# Reading a minibinder interface on the glucose-specific EIIA component

A phenylalanine ring stands out from a strand of the target, the PTS system glucose-specific EIIA component from Succinivibrionaceae. It belongs to a hydrophobic patch bordered by acidic side chains, and a helical minibinder of 65 residues is modelled against that patch.

Target sequence: MFFVKDKGEPIYAAMSGHVVSIGDVDEPIFAGKVVGDGVAIIPADGDAVAPISGVISFISDQKHSYGITGDNGIEVLLHIGIDTVKLEGNGFTPLVKKGERVQAGQPICKVDLDFLRQKRFDITSPLIITSGSVDRIKRLTLRTGQAVAGETVCMRYVVR

Starting binder: DRIKRRLKFILELLKDEKYREILGDKPEEVKKLLEILIENPDNVDNEEIQKELLKIVERKFIEKI

All structures and outcomes here come from computation, with no experiment behind them.

At the start, the binder's helix 1 lies over the target's Pro28, Gly32 and Val34, and helix 2 meets the target's Glu27, Ile29 and Asp83. Helix 4 crosses the target's Val35, Leu77 and that phenylalanine, Phe58. Each candidate is made from the best design so far, called the parent, and compared with it. Residues belong to the binder unless marked as the target's.

## Helix 4 and the C-terminus

Upon R2M and R59P, the complex is predicted to form about as readily. In the parent, Arg2 of helix 1 makes a salt bridge with the target's Asp135, while Arg59 of helix 4 rests on the target's Phe58 and pairs with its Glu75. Neither replacement keeps a steady contact, which suggests that these salt bridges contribute little overall. The starting design remains the parent.

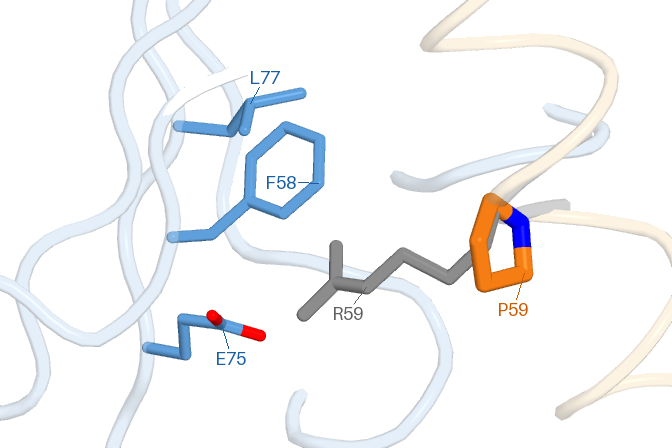
R59P is shown with the old side chain in gray, the new one in orange, and the target's Phe58, Glu75 and Leu77 in blue. In every panel, a dashed line is a polar contact in that particular model; the text goes by what most predictions agree on, which may be fewer bonds.

F61Q with I65Y makes predicted binding much weaker. The parent's Phe61 covers the target's Ile29 and Val34. Its terminal Ile65 lies against the target's Glu27 and Ile29 and bonds, backbone to backbone, with the target's Asp83 and Thr84. The candidate cannot be placed reliably, so its contacts are unknown. Losing a hydrophobic ring or crowding the terminus could be responsible, and both edits are dropped.

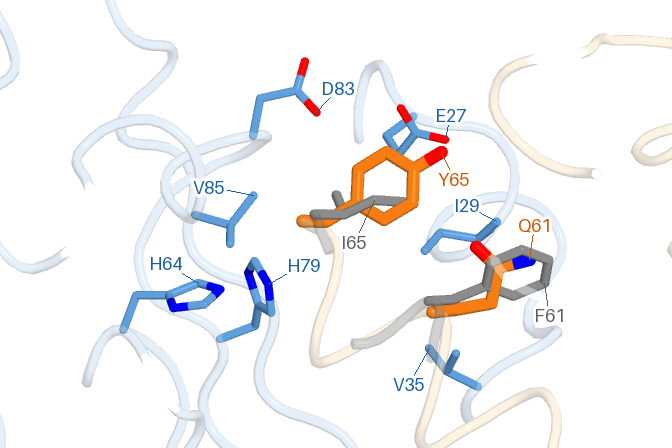
I65Y and F61Q appear with the target's Glu27, Ile29, Val35, His64, His79, Asp83 and Val85.

The candidate carrying V44P and E58N is predicted to be affinity-enhancing. In helix 4, Glu58 touches the target's Val35 and hydrogen-bonds to its Ser131. Asn58 keeps both contacts and also meets the target's Val34, bonding to its backbone. An amide can donate a hydrogen bond where a carboxylate cannot, which may explain the gain, although Pro44, with no steady contact, could act through the fold. Elsewhere, Arg6 trades its bond to the target's Ser131 for contact with the target's Val34 and Asp135, and Phe61 leaves that valine. This candidate becomes the parent.

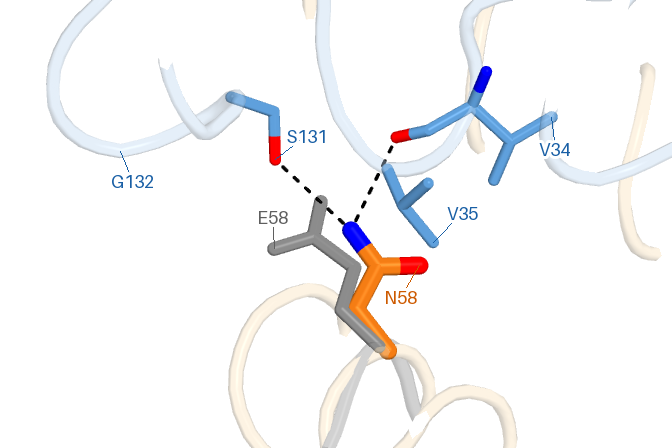
E58N is drawn beside the target's Val34, Val35, Ser131 and Gly132.

On this prediction, R59L with I65F would make binding far weaker. Leu59 stays on the target's Phe58 but cannot pair with its Glu75. Phe65 reproduces the contacts of Ile65, yet Lys18 loses its salt bridge to the target's Asp83. Since the Arg59 salt bridge has already gone once without evident cost, the bulkier terminus is the likelier cause, though it is not tested alone. The parent stands.

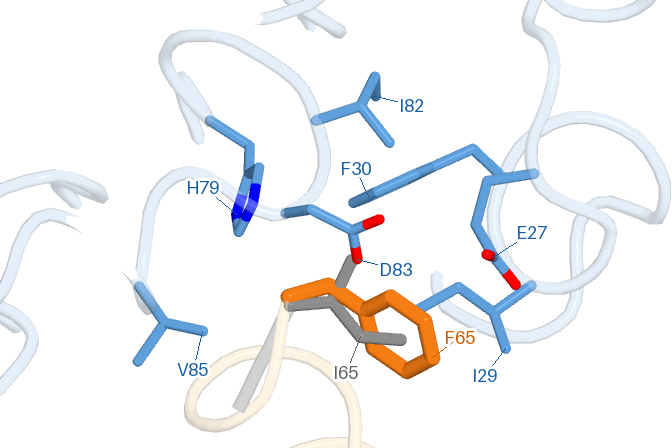
I65F is shown among the target's Glu27, Ile29, Phe30, His79, Ile82, Asp83 and Val85.

I10F and I65W, when placed in the parent, shift modelled binding sharply for the worse. Phe10 in helix 1 touches the target's Val34, as Ile10 does. Trp65 adds contact with the target's Phe30, and its backbone bonds move from the target's Asp83 and Thr84 to the target's His64 and His79. Arg2 also loses the target's Asp135. The larger rings may force an awkward seating despite the new contacts, and neither is kept.

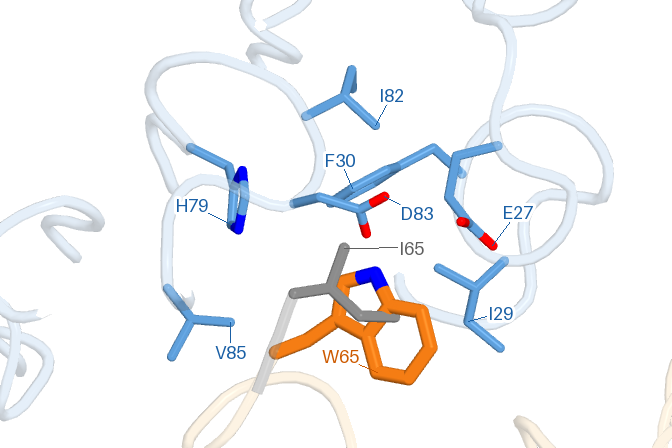
I65W appears with the target's Glu27, Ile29, Phe30, His79, Ile82, Asp83 and Val85.

## Helices 2 and 4 around the hydrophobic patch

Upon Y19L and R59I, the complex is expected to form far less readily. Tyr19 of helix 2 lies on the target's Glu27 and Ile29 and hydrogen-bonds to that glutamate. Leu19, lacking both ring and hydroxyl, keeps only the isoleucine contact. Ile59 merely grazes the target's Phe58, and Asn58 loses its bond to the target's backbone. Given the earlier tolerance at position 59, the missing tyrosine is the stronger suspect. The candidate is set aside.

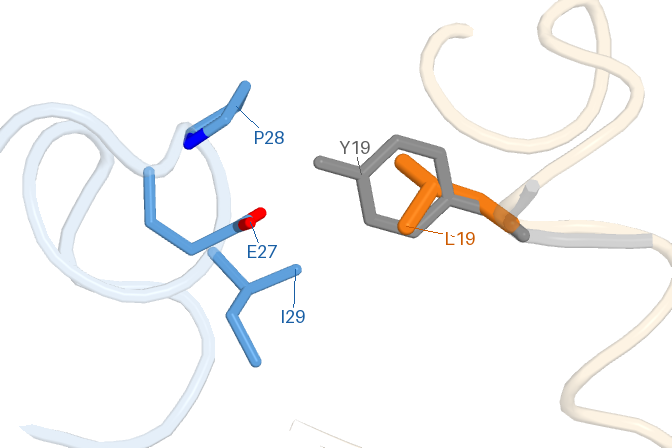
Y19L is drawn next to the target's Glu27, Pro28 and Ile29.

N58H with I65V makes computed binding weaker. His58 still touches the target's Val35 but loses the hydrogen bonds to its Val34 and Ser131, perhaps because a ring cannot match the amide's geometry. Val65 sits on the target's Ile29 and Phe30, with its backbone bonded to the target's His64, His79 and Val85. Both sites change together, so this candidate alone cannot assign the loss. The parent is unchanged.

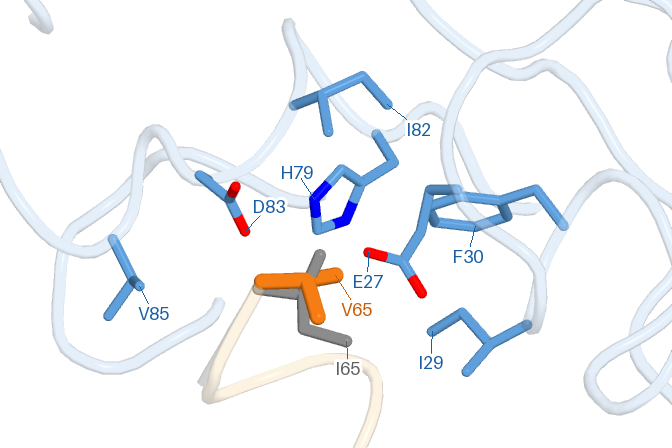
I65V is shown with the target's Glu27, Ile29, Phe30, His79, Ile82, Asp83 and Val85.

The candidate with R59G and I62V is modelled as affinity-preserving. Gly59 gives up the arginine's contacts. The parent's Ile62 nestles among the target's Phe30, Val35, Phe58 and Leu77, and Val62 keeps all but the first while adding a backbone bond to the target's His64. A smaller hydrophobic side chain seems adequate here, but with no gain the edits are not carried forward.

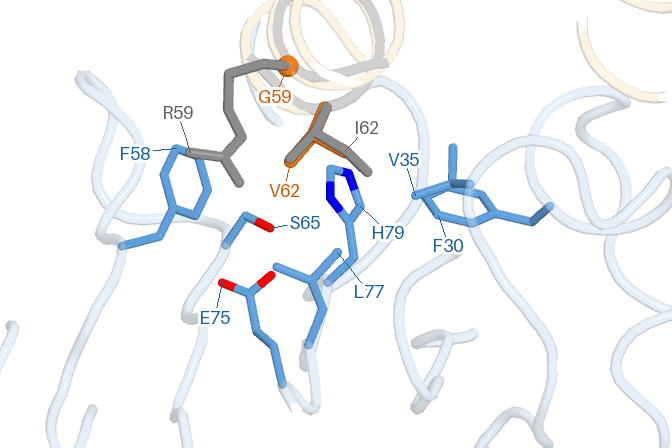
I62V and R59G appear with the target's Phe30, Val35, Phe58, Ser65, Glu75, Leu77 and His79.

On this prediction, Y19K with E63H would make binding much weaker. Lys19 replaces the ring that lies on the target's Glu27 and Ile29. The parent's Glu63 touches the target's Phe58, Ser60 and Asp61, and bonds to that aspartate's backbone despite their shared negative charge. Any relief from this repulsion is evidently not enough. No trustworthy placement emerges to show which edit does the harm, and both are discarded.

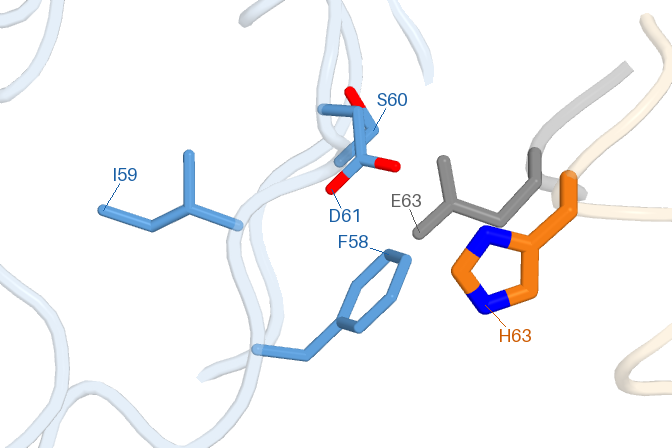
E63H is drawn beside the target's Phe58, Ile59, Ser60 and Asp61.

I62F and K64R, when placed in the parent, leave predicted binding about where it is. Phe62 retains the target's Val35, Phe58 and Leu77 and extends to its Ile128 and Thr130. Arg64, like the lysine, only brushes the target's Val85. Asn58 loses its hold on the target's Val34, which may offset the wider packing. The parent stays.

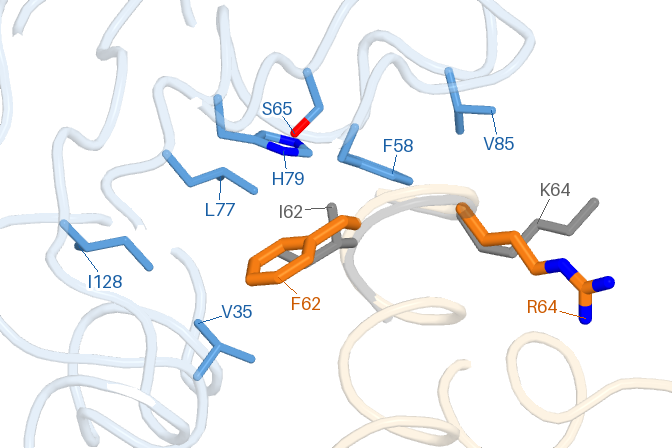
I62F and K64R are shown with the target's Val35, Phe58, Ser65, Leu77, His79, Val85 and Ile128.

## The chain ends and the rim near the target's Ser131

Upon R2P and I65V, the complex is predicted to form more readily. Pro2 gives up the salt bridge to the target's Asp135, but also removes a positive charge near the target's Arg160, and proline often suits a helix's first turn. Val65 again settles on the target's Ile29 and Phe30, exchanging backbone bonds to the target's Asp83 and Thr84 for bonds to its His64, His79 and Val85.

The same valine in the same parent fares worse alongside N58H, so the accompanying edit matters. Neither R2P nor I65V is isolated, and they go forward together in the new parent.

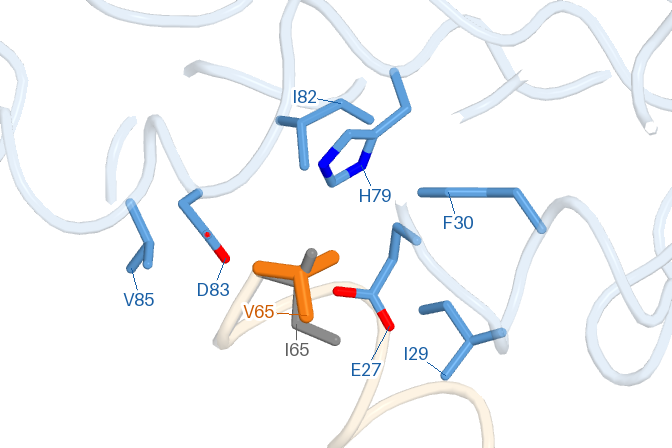
I65V is drawn among the target's Glu27, Ile29, Phe30, His79, Ile82, Asp83 and Val85.

L54E with K55E makes modelled binding weaker. Neither of these helix 4 positions steadily touches the target in the parent. Glu54 gains a hydrogen bond to the target's Ser131, while Glu55 stays free. Arg6 finds new hydrogen bonds but loses its salt bridge to the target's Asp135, and Lys18 loses the target's Asp83. Extra negative charge may be unwelcome near this acidic surface. The edits are dropped.

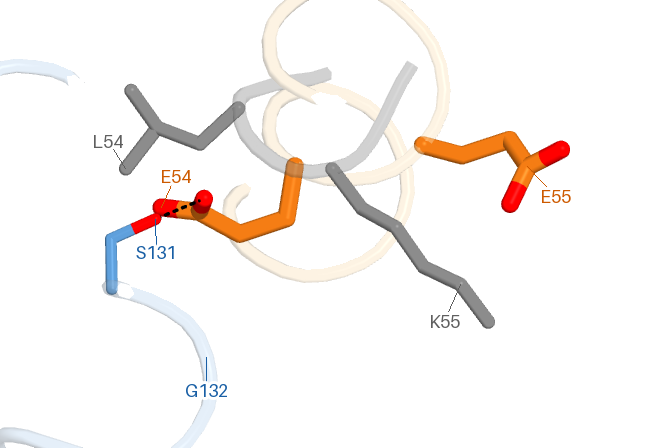
L54E and K55E appear beside the target's Ser131 and Gly132.

The candidate bearing D1M and I10M is computed to be strongly affinity-lowering. Met1 gains a contact with the target's Lys33, but Met10 scarcely reaches the target's Val34, on which Ile10 rests. Arg6 also comes away from the target's Val34 and Ser131, and Leu13 from the target's Pro28. The pattern suggests that helix 1 sits less snugly without its branched isoleucine, though Met1 may contribute. The parent is retained.

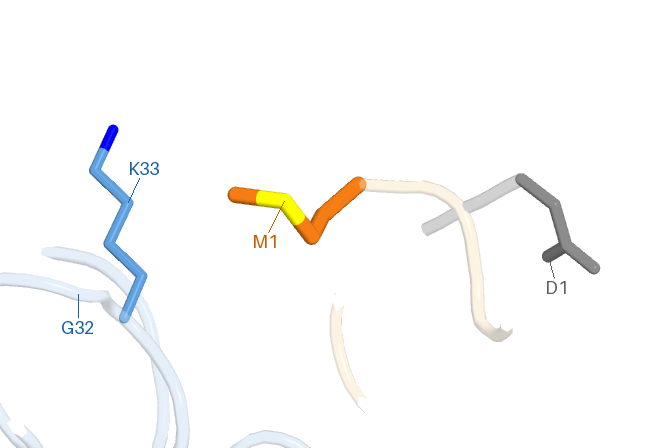
D1M is shown near the target's Gly32 and Lys33, with the old binder laid onto the new pose.

On this prediction, D1G with N46L would make binding no different. Neither position has a lasting contact with the target before or after, which fits the outcome. Elsewhere, Phe61 regains the target's Val34 and Arg59 loses its salt bridge to the target's Glu75, again with no evident net cost. Neither edit is adopted.

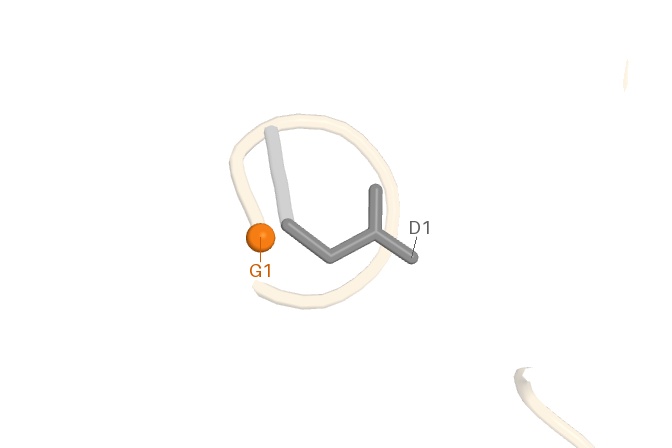
D1G is shown with no target residue close enough to draw.

## Helices 1 and 2 along the target's Glu27 to Val34

P2A and Y19W, when placed in the parent, shift predicted binding very unfavorably. Ala2, like Pro2, only skims the target's Asp135. Trp19 still lies on the target's Glu27 and Ile29 but lacks the tyrosine's hydrogen bond. Phe9 and Leu13 both leave the target's Pro28, and Lys18 leaves the target's Asp83. Every replacement of Tyr19 accompanies a large loss, which suggests that its shape and hydroxyl matter together, although each comes with a second edit. The parent stands.

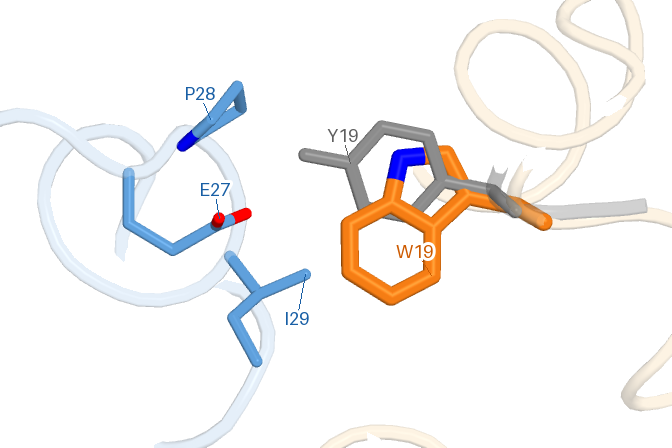
Y19W is drawn against the target's Glu27, Pro28 and Ile29.

Upon R5E and D25E, the complex is expected to form less readily. Arg5 of helix 1 hydrogen-bonds to the backbone of the target's Gly32, whereas Glu5, whose side chain cannot donate such a bond, makes no steady contact. Loop position 25 stays clear of the target in both forms, so R5E is the more plausible cause. Both edits are left behind.

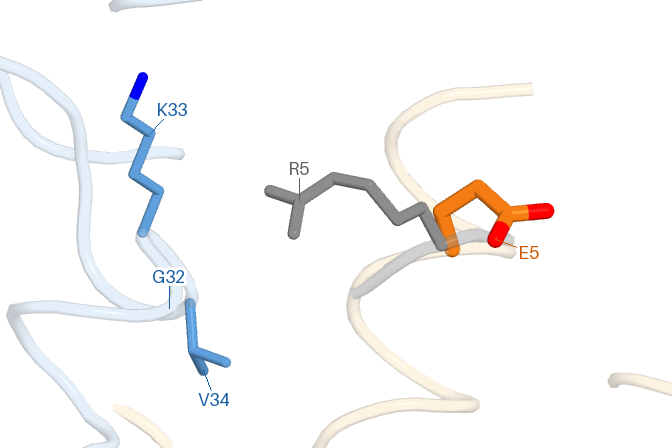
R5E appears with the target's Gly32, Lys33 and Val34.

## The C-terminal stretch near the target's Val85

The candidate with R59K and K64F is predicted to be affinity-preserving. Lys59 keeps the positive charge but loses the salt bridge to the target's Glu75 and hardly meets its Phe58. Phe64 makes the same glancing contact with the target's Val85 as Lys64. Both positions seem permissive, and the parent is unchanged.

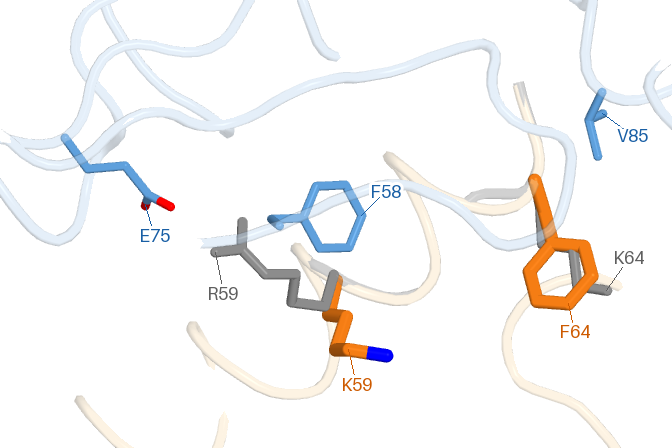
R59K and K64F are shown with the target's Phe58, Glu75 and Val85.

On this prediction, K64V with V65F would make binding far weaker. Val64 remains at the fringe of the target's Val85. Phe65 trades the target's Phe30 for its Glu27. The terminal backbone keeps its bond to the target's His79 but swaps the target's His64 and Val85 for its Asp83 and Thr84. Lys18 loses its salt bridge to that aspartate, as in the earlier Phe65 candidate. Because position 64 tolerates other edits, the ring is the likelier problem, and the candidate is not kept.

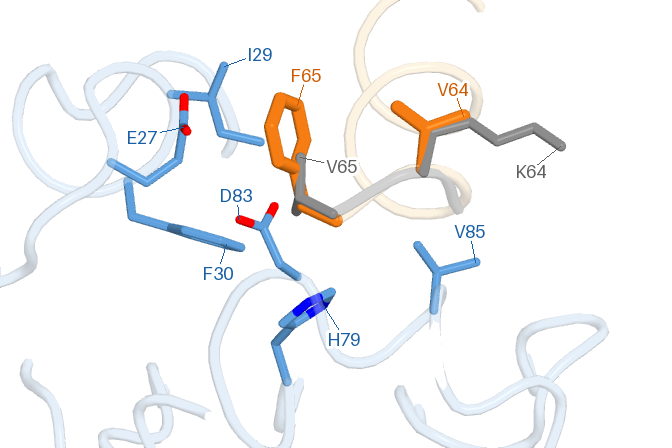
V65F and K64V appear among the target's Glu27, Ile29, Phe30, His79, Asp83 and Val85.

## The whole interface

The best design overall carries R2P, V44P, E58N and I65V. It is predicted to bind far better than the start, and its interface is modelled with confidence.

Final binder: DPIKRRLKFILELLKDEKYREILGDKPEEVKKLLEILIENPDNPDNEEIQKELLKIVNRKFIEKV

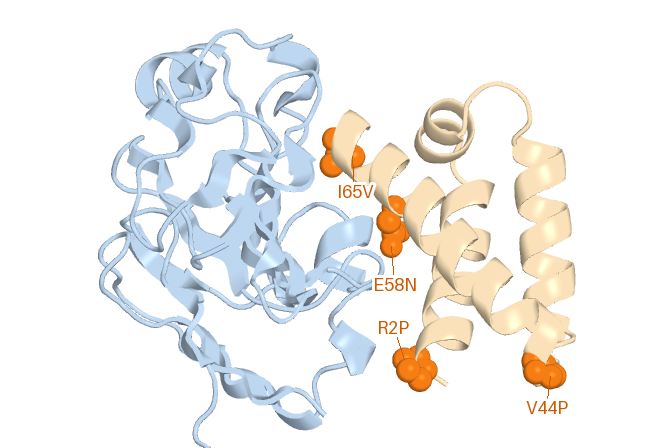
The whole final complex is shown with the target in pale blue, the binder in pale orange, and side chains that differ from the start as orange spheres.

Because the edits come in pairs, the preferences of single positions are inferences. The predictions favor hydrophobic cover from Phe9, Ile10 and Leu13 over the target's Pro28 and Val34, and from Phe61 over the target's Ile29. Position 62 suits a hydrophobic side chain against the target's Val35, Phe58 and Leu77, with some freedom in size.

Around this core, they favor well-placed polar groups: Asn58 for the target's Val34 backbone and Ser131, Tyr19 for its Glu27, and Arg5 for its Gly32 backbone. Arg6 and Lys18 meet the acidic rim, while positions 59 and 64 accept varied chemistry. At position 65, the favored side chain is small and branched, with the backbone reaching the target's His64, His79 and Val85.

The predictions argue against an aromatic ring at position 65, against replacing Tyr19 or Ile10, and against adding negative charge at position 5 or at positions 54 and 55 together.